# Tuning a minibinder against a Panacea domain protein

The starting design is a 93-residue helical minibinder that rests its fifth helix against the target, a bacterial antitoxin SocA-like Panacea domain-containing protein.

Target sequence: MEKKGYKANYVAKWFLNYNRLIMSESDADLISNLKLQKLLYYAQGCFLACFDRPLFNEPIVAWEHGPVVESVYQEYKVNRANGIVFDEDFINEFDDEEESLLEEVYNTFAKYSAWGLRNMTHQETPWINTQQSGEISQNSIKKYFKEHYIA

Starting design: GREELINALIKVVENPEASVKEVANAFISIFEYMGLGEFKELMQEAFSMETLEEKKEKVKEVFKKAIKKDPGAEEDLVFLESIALEYLKEKFR

Folding the sequences together gives this model.
Amino acid sequence: MEKKGYKANYVAKWFLNYNRLIMSESDADLISNLKLQKLLYYAQGCFLACFDRPLFNEPIVAWEHGPVVESVYQEYKVNRANGIVFDEDFINEFDDEEESLLEEVYNTFAKYSAWGLRNMTHQETPWINTQQSGEISQNSIKKYFKEHYIA
Amino acid sequence: GREELINALIKVVENPEASVKEVANAFISIFEYMGLGEFKELMQEAFSMETLEEKKEKVKEVFKKAIKKDPGAEEDLVFLESIALEYLKEKFR
Repeated sequence: MEKKGYKANYVAKWFLNYNRLIMSESDADLISNLKLQKLLYYAQGCFLACFDRPLFNEPIVAWEHGPVVESVYQEYKVNRANGIVFDEDFINEFDDEEESLLEEVYNTFAKYSAWGLRNMTHQETPWINTQQSGEISQNSIKKYFKEHYIA
Repeated sequence: GREELINALIKVVENPEASVKEVANAFISIFEYMGLGEFKELMQEAFSMETLEEKKEKVKEVFKKAIKKDPGAEEDLVFLESIALEYLKEKFR
């Protein structure tokens, strides 16, 4: 096995840390828990499609308002819809290729509102074809992302 | 139903010609449908505050109280809260 998956919460902290760095250079806003969940979903899809392996092994679950990684949702639930303040030190363990893909996911998707991202997932087969509260399979995500996001 | 009211809210929020009062009324309609009509006046007050920060703080207060009243609706209420906060940010930037 060449690469192990990461904990989803570690990936979430990468996004929060990266957003903090972008905020120092621009008018970017804090990321809400809702947006964070969508970034995790798109990051997983891109890793499955580009590297043929998951970024994290926690299941992604089909909630009414889009895909959710439940353990990460619970970590930041107290924030509700507020932007998450990230003030920890972050030690990057992603290699250059992995981090480059994560940056591309951020740059592509973080610009959308939480409801914009929710609406995008509602038009994509992985969410559409999964029963509410059910796991969105990695195979369905990989297939969709190879067809629509990775040309 | 609820999905239709959410879709109507999103259309109002995305309409640059919609007034702040029209957006507030869309939130109130959803609250009434959810049995949270007791928060109507607080919602009207939140969108009527003078500054962006005052509007945001009052909106957060309304949604905190609504979630406390109906914890089973938390997913919907957090989603609606996100729409309200992003609307205010974009409208009053």

Along binder helix 5, F79 lies against target H65, W115 and R118, while E81 forms a salt bridge with target R80. Binder helix 1 also meets target W115, and helix 4 reaches the target loop containing R80, A81 and N82.

All structures here are computed, so every effect on binding is a prediction rather than a measurement. Each design is built on, and compared with, the best so far, called the working design. Residues belong to the binder unless assigned to the target.

## E3W

Due to E3W, the predicted interaction is undermined. In helix 1, E3 forms a salt bridge with target R118, although it sits near the like charge of target E64. Tryptophan instead rests against target R118 and H122, which apparently does not repay the lost charge pair. E3 stays.

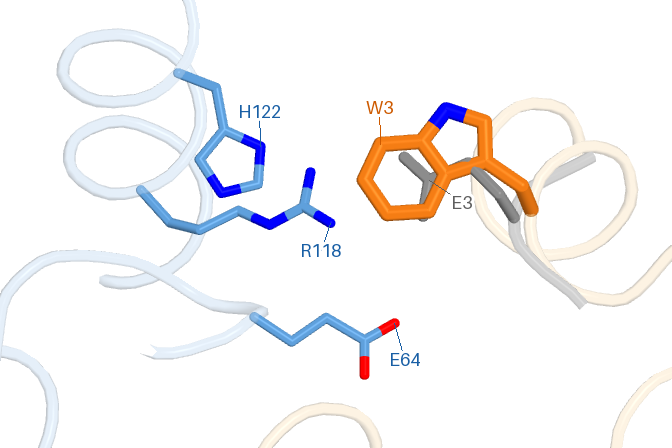
E3W beside target E64, R118 and H122, with the old side chain gray, the new one orange and target residues blue. Here and below, any dashes link polar atoms that lie close in one sampled model; the discussion ignores those that don't recur across predictions.

## F79S and E81D

The F79S/E81D variant is predicted to bind far less strongly. Serine removes the ring that lies against target H65, W115 and R118, and aspartate shortens the acid that reaches target R80. The variant cannot be placed reliably on the target, so its contacts are unknown, and neither substitution can be blamed alone. Both are dropped.

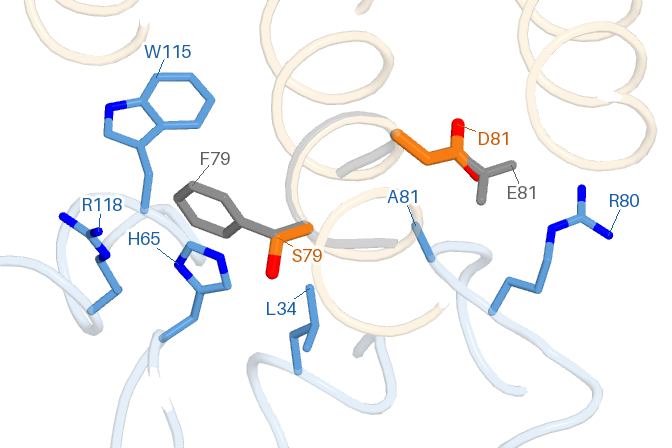
F79S and E81D laid onto the earlier design's pose, with target L34, H65, R80, A81, W115 and R118.

## E74W and V78Q

With E74W and V78Q, modeled binding goes down sharply. In helix 5, W74 trades a salt bridge with target K77 for packing against target Y73, K77 and R80. Q78 loses valine's contacts with target L34 and A81 but hydrogen-bonds to the target R80 backbone, and both new residues hydrogen-bond to target Y73. Burying a polar amide in place of valine may be costly, though the two effects cannot be separated. Neither is kept.

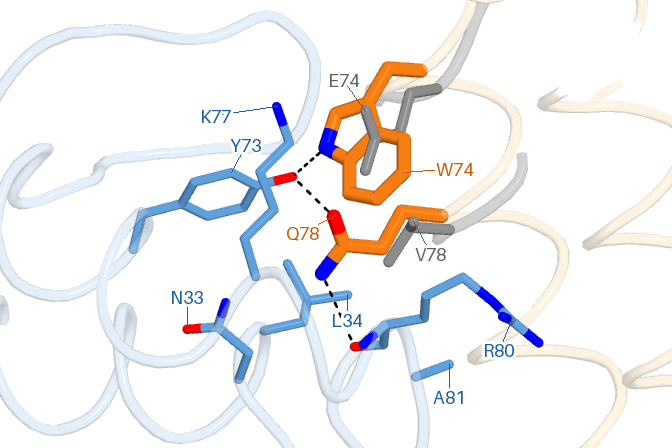
V78Q and E74W with target N33, L34, Y73, K77, R80 and A81.

## E75F and S82E

E75F with S82E yields a binder expected to grip the target about as firmly as the working design. F75 gives up hydrogen bonds to the backbone of target E64 and H65, and extends its packing from target W63 and H65 to L34 and Y73. Further along helix 5, where serine only grazes the target, E82 hydrogen-bonds to target S32 and meets target A81 and A114. Some packing is lost elsewhere, so gains and losses may cancel. The working design is unchanged.

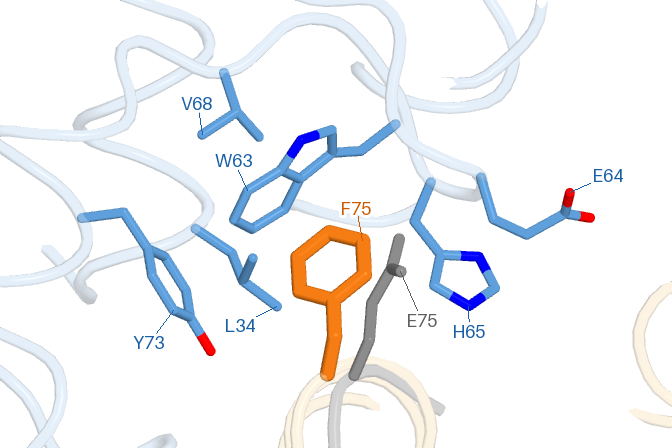
E75F with target L34, W63, E64, H65, V68 and Y73.

## E74Y and F79L

Under E74Y and F79L, the modeled complex stays about as stable as before. Y74 replaces the salt bridge to target K77 with a hydrogen bond to its backbone, and lies along target Y73, K77 and R80. L79 still touches target H65 and W115 but no longer R118, and E75 loses its hold on target E64 and H65. Leucine seems a passable hydrophobic replacement, unless tyrosine masks its cost. Neither is carried forward.

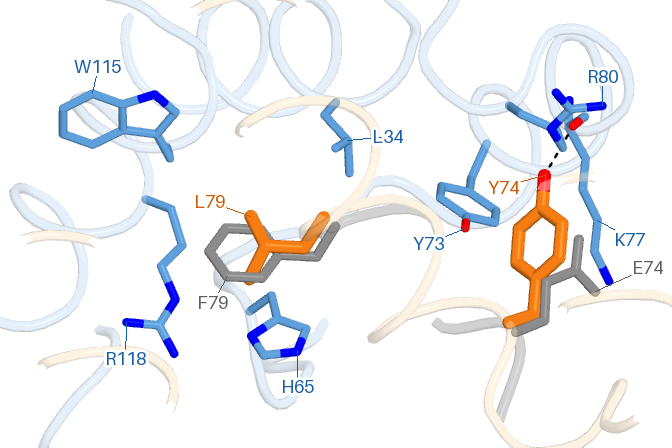
F79L and E74Y with target L34, H65, Y73, K77, R80, W115 and R118.

## E75R and K89G

Predicted binding after E75R and K89G is stronger. R75 retains only the contact with target W63, while G89, late in helix 5, gives up lysine's salt bridge with target D29. These losses do not explain the gain. A positive charge may suit the neighborhood of target E64 better than an acid, but neither substitution is tested alone. Both enter the working design.

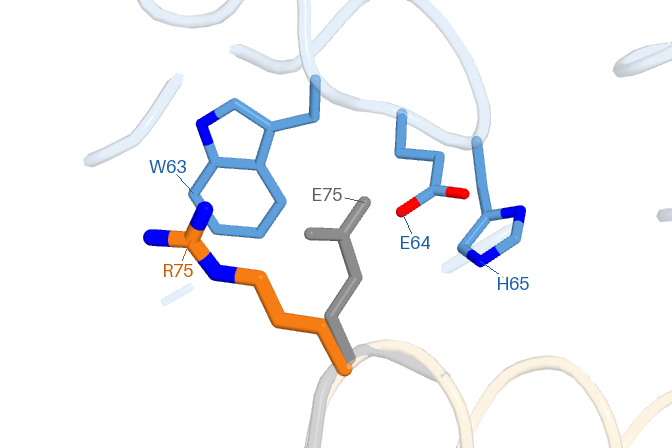
E75R with target W63, E64 and H65.

## K64R and E74P

Due to K64R and E74P, the computed interaction is severely undermined. In helix 4, K64 only brushes target R80, whereas R64 brings a like charge close to it. P74 loses the salt bridge with target K77 and, lacking a backbone amide hydrogen, may disturb helix 5. Either could outweigh a new salt bridge between R2 and target E64. Both are discarded.

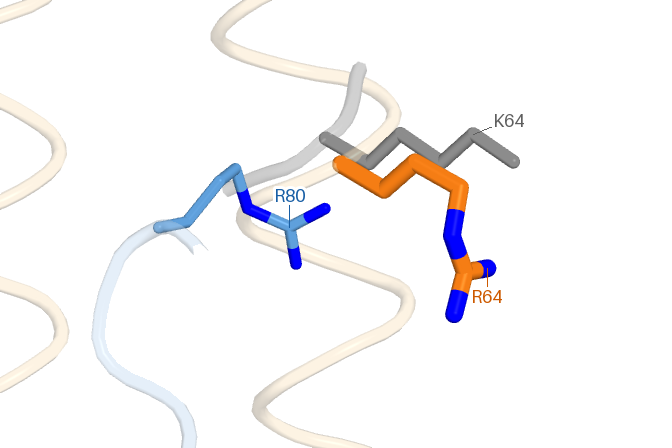
K64R with target R80.

## F27L and V62T

The F27L/V62T variant is expected to bind more strongly. Neither position, in helices 2 and 4 respectively, makes a lasting contact with the target before or after, so the interface offers no explanation. A change in the binder's own packing is one possibility. The pair joins the working design.

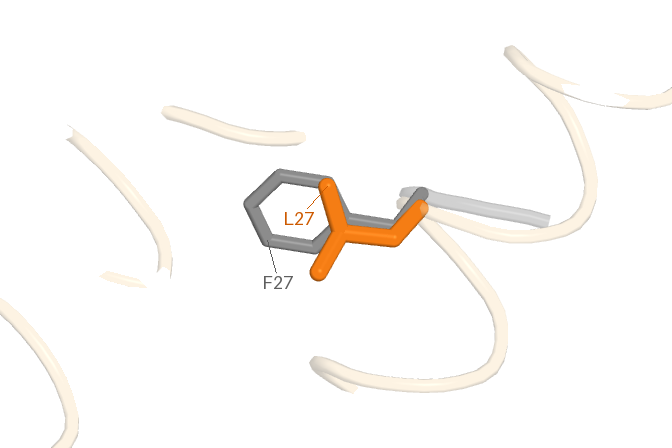
F27L, with no target residue close enough to be drawn.

## K60N

With K60N, predicted binding goes up. This helix 4 position keeps its backbone hydrogen bond with target R80 and its hydrogen bond to target N82, but stops packing against the latter. L85 now meets target N82, R93 hydrogen-bonds to the backbone of target D27, and K64 leaves target R80. A short, neutral amide may let the binder settle better beside this arginine-bearing loop. N60 is retained.

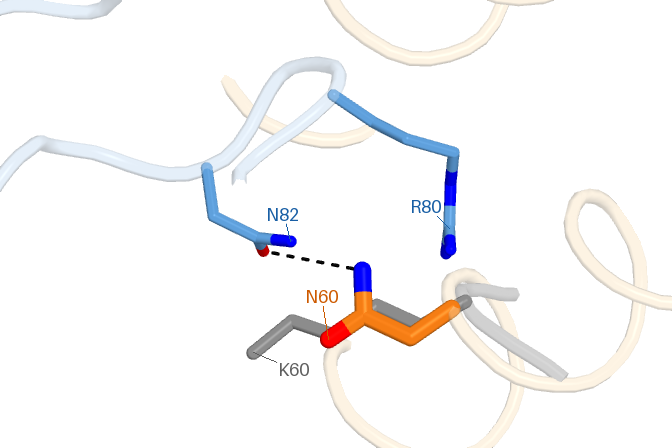
K60N with target R80 and N82.

## E81R

E81R yields a binder predicted to grip the target far less firmly than the working design. Glutamate pairs with target R80 and rests on target A81. The arginine variant has no dependable placement, but the charge reversal plausibly turns attraction into repulsion. E81 stays.

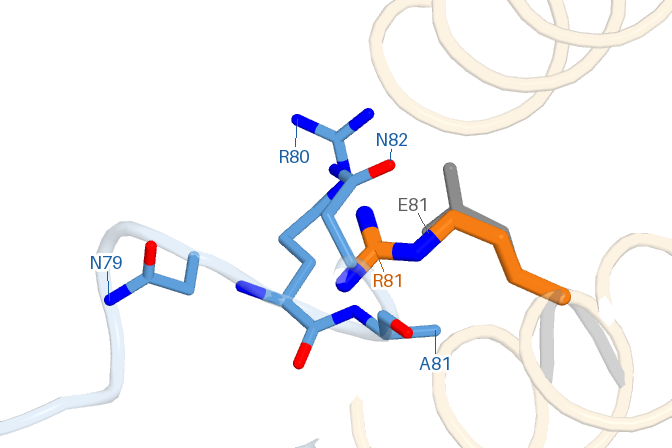
E81R laid onto the earlier design's pose, with target N79, R80, A81 and N82.

## F79T

Owing to F79T, the modeled complex weakens greatly. Threonine still touches target H65 and W115 but not R118. Leucine loses that same contact without an overall penalty alongside E74Y, so threonine's small size and polarity are likelier causes. The disturbance also spreads: V13 and E14 lose target W115, and V78 loses target L34. F79 is kept.

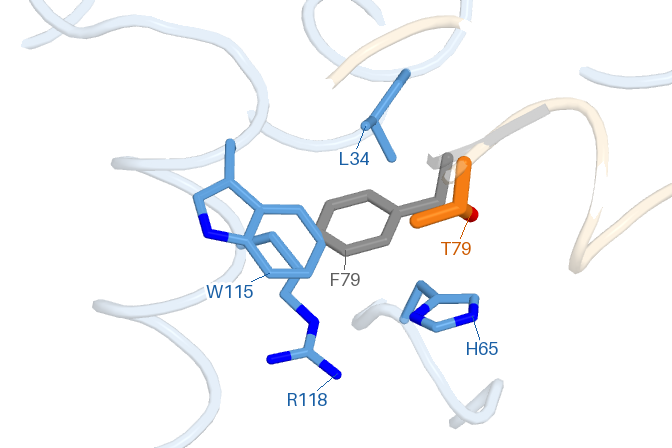
F79T with target L34, H65, W115 and R118.

## N60Q and E81D

Computed binding after N60Q and E81D is much weaker. Q60 keeps the hydrogen bond to target N82 but loses the backbone bond with target R80. D81 still rests on target A81 but no longer pairs with target R80, which now has the like charge of K64 nearby. Both designs containing E81D fare badly, suggesting that aspartate is too short, although neither isolates it. The pair is rejected.

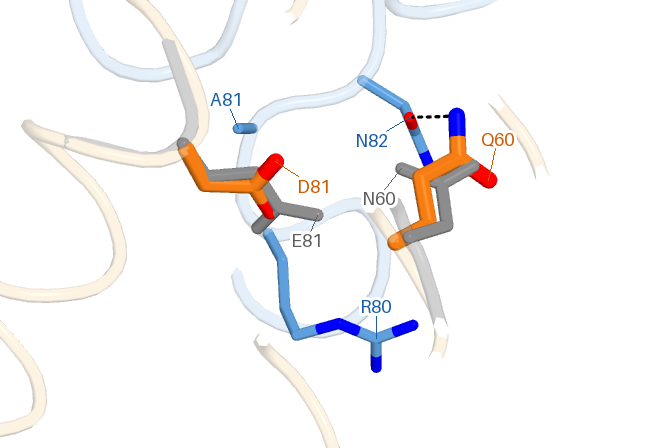
N60Q and E81D with target R80, A81 and N82.

## I83V and L85Q

Due to I83V and L85Q, the predicted interaction suffers. In helix 5, the smaller V83 still meets target W115, but Q85 loses leucine's packing against target A81 and N82. I10, V78 and R93 also lose contact with target W115, A81 and D27, respectively. Thinner hydrophobic coverage from either substitution may be responsible. Neither is adopted.

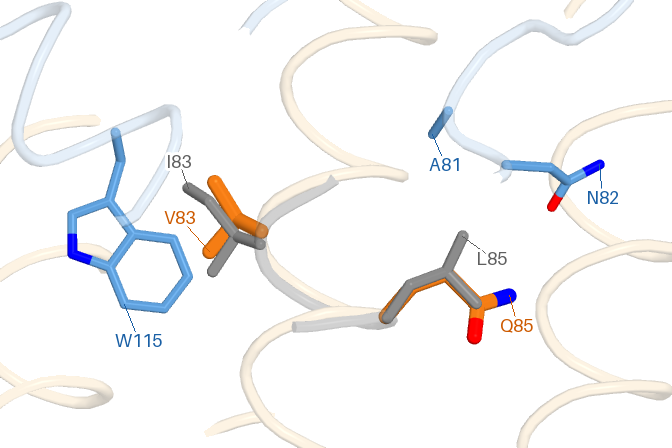
I83V and L85Q with target A81, N82 and W115.

## E74D

The E74D variant is predicted to bind about as strongly as the working design. Aspartate preserves the salt bridge with target K77, perhaps because the flexible lysine can follow a shorter partner. E74 remains.

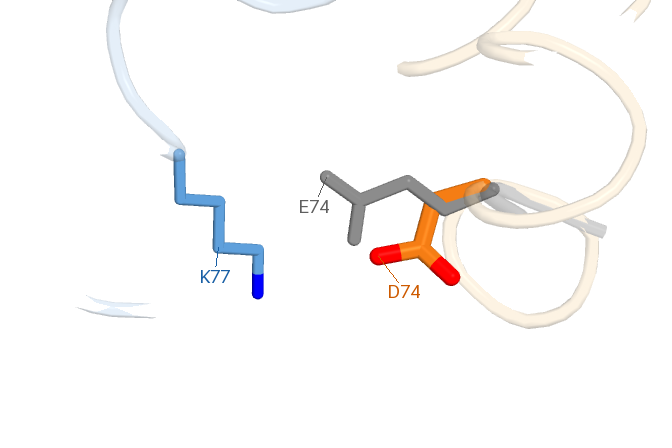
E74D with target K77.

## D76T

With D76T, modeled binding essentially stays put. In helix 5, threonine keeps the hydrogen bond to target H65 and replaces a like-charge encounter with target E64 by a hydrogen bond. R2 also pairs with target E64. These favorable-looking contacts bring no clear gain, and D76 remains.

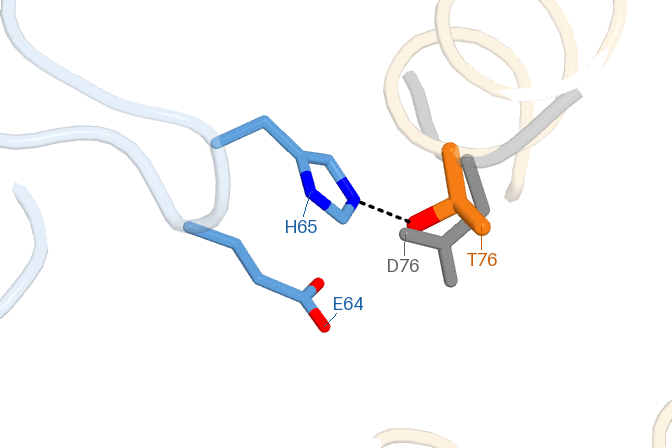
D76T with target E64 and H65.

## The final design: F27L, K60N, V62T, E75R and K89G

The best design is the one reached with K60N. It is predicted to bind far better than the starting design, and its interface is modeled with confidence.

Final sequence: GREELINALIKVVENPEASVKEVANALISIFEYMGLGEFKELMQEAFSMETLEEKKEKVNETFKKAIKKDPGAERDLVFLESIALEYLGEKFR

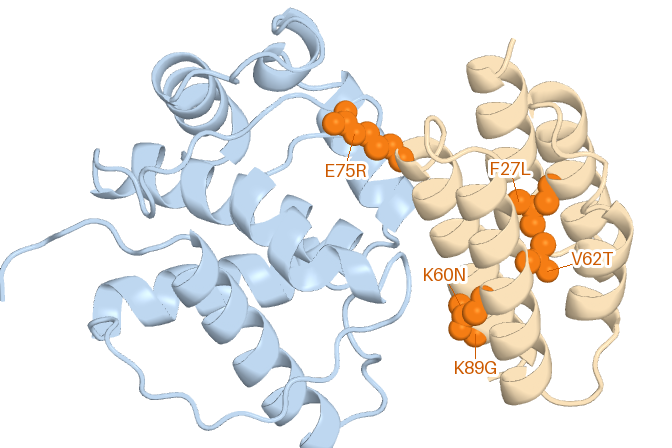
The final complex, with the target pale blue, the binder pale orange and side chains that differ from the start as orange spheres.

## What this target wants

The predictions favor hydrophobic cover for target W115, supplied by I10, V13, F79 and I83. Position 79 does best with a large nonpolar side chain, and V78 and L85 appear to suit the surface around target A81. At the target loop from R80 to N82, the preferred partners are glutamate at 81, for its charge and probably its reach, and asparagine at 60.

The models also prefer glutamate to tryptophan at position 3, opposite target R118, while position 74 accepts either acid and 76 accepts threonine. R75 with G89, and L27 with T62, are favored as pairs, for reasons the contacts leave open.

The clearest things to avoid are arginine at 81 and a small polar residue at 79. On the less direct evidence of paired substitutions, the predictions also discourage aspartate at 81, glutamine at 78 or 85, arginine at 64 and proline at 74.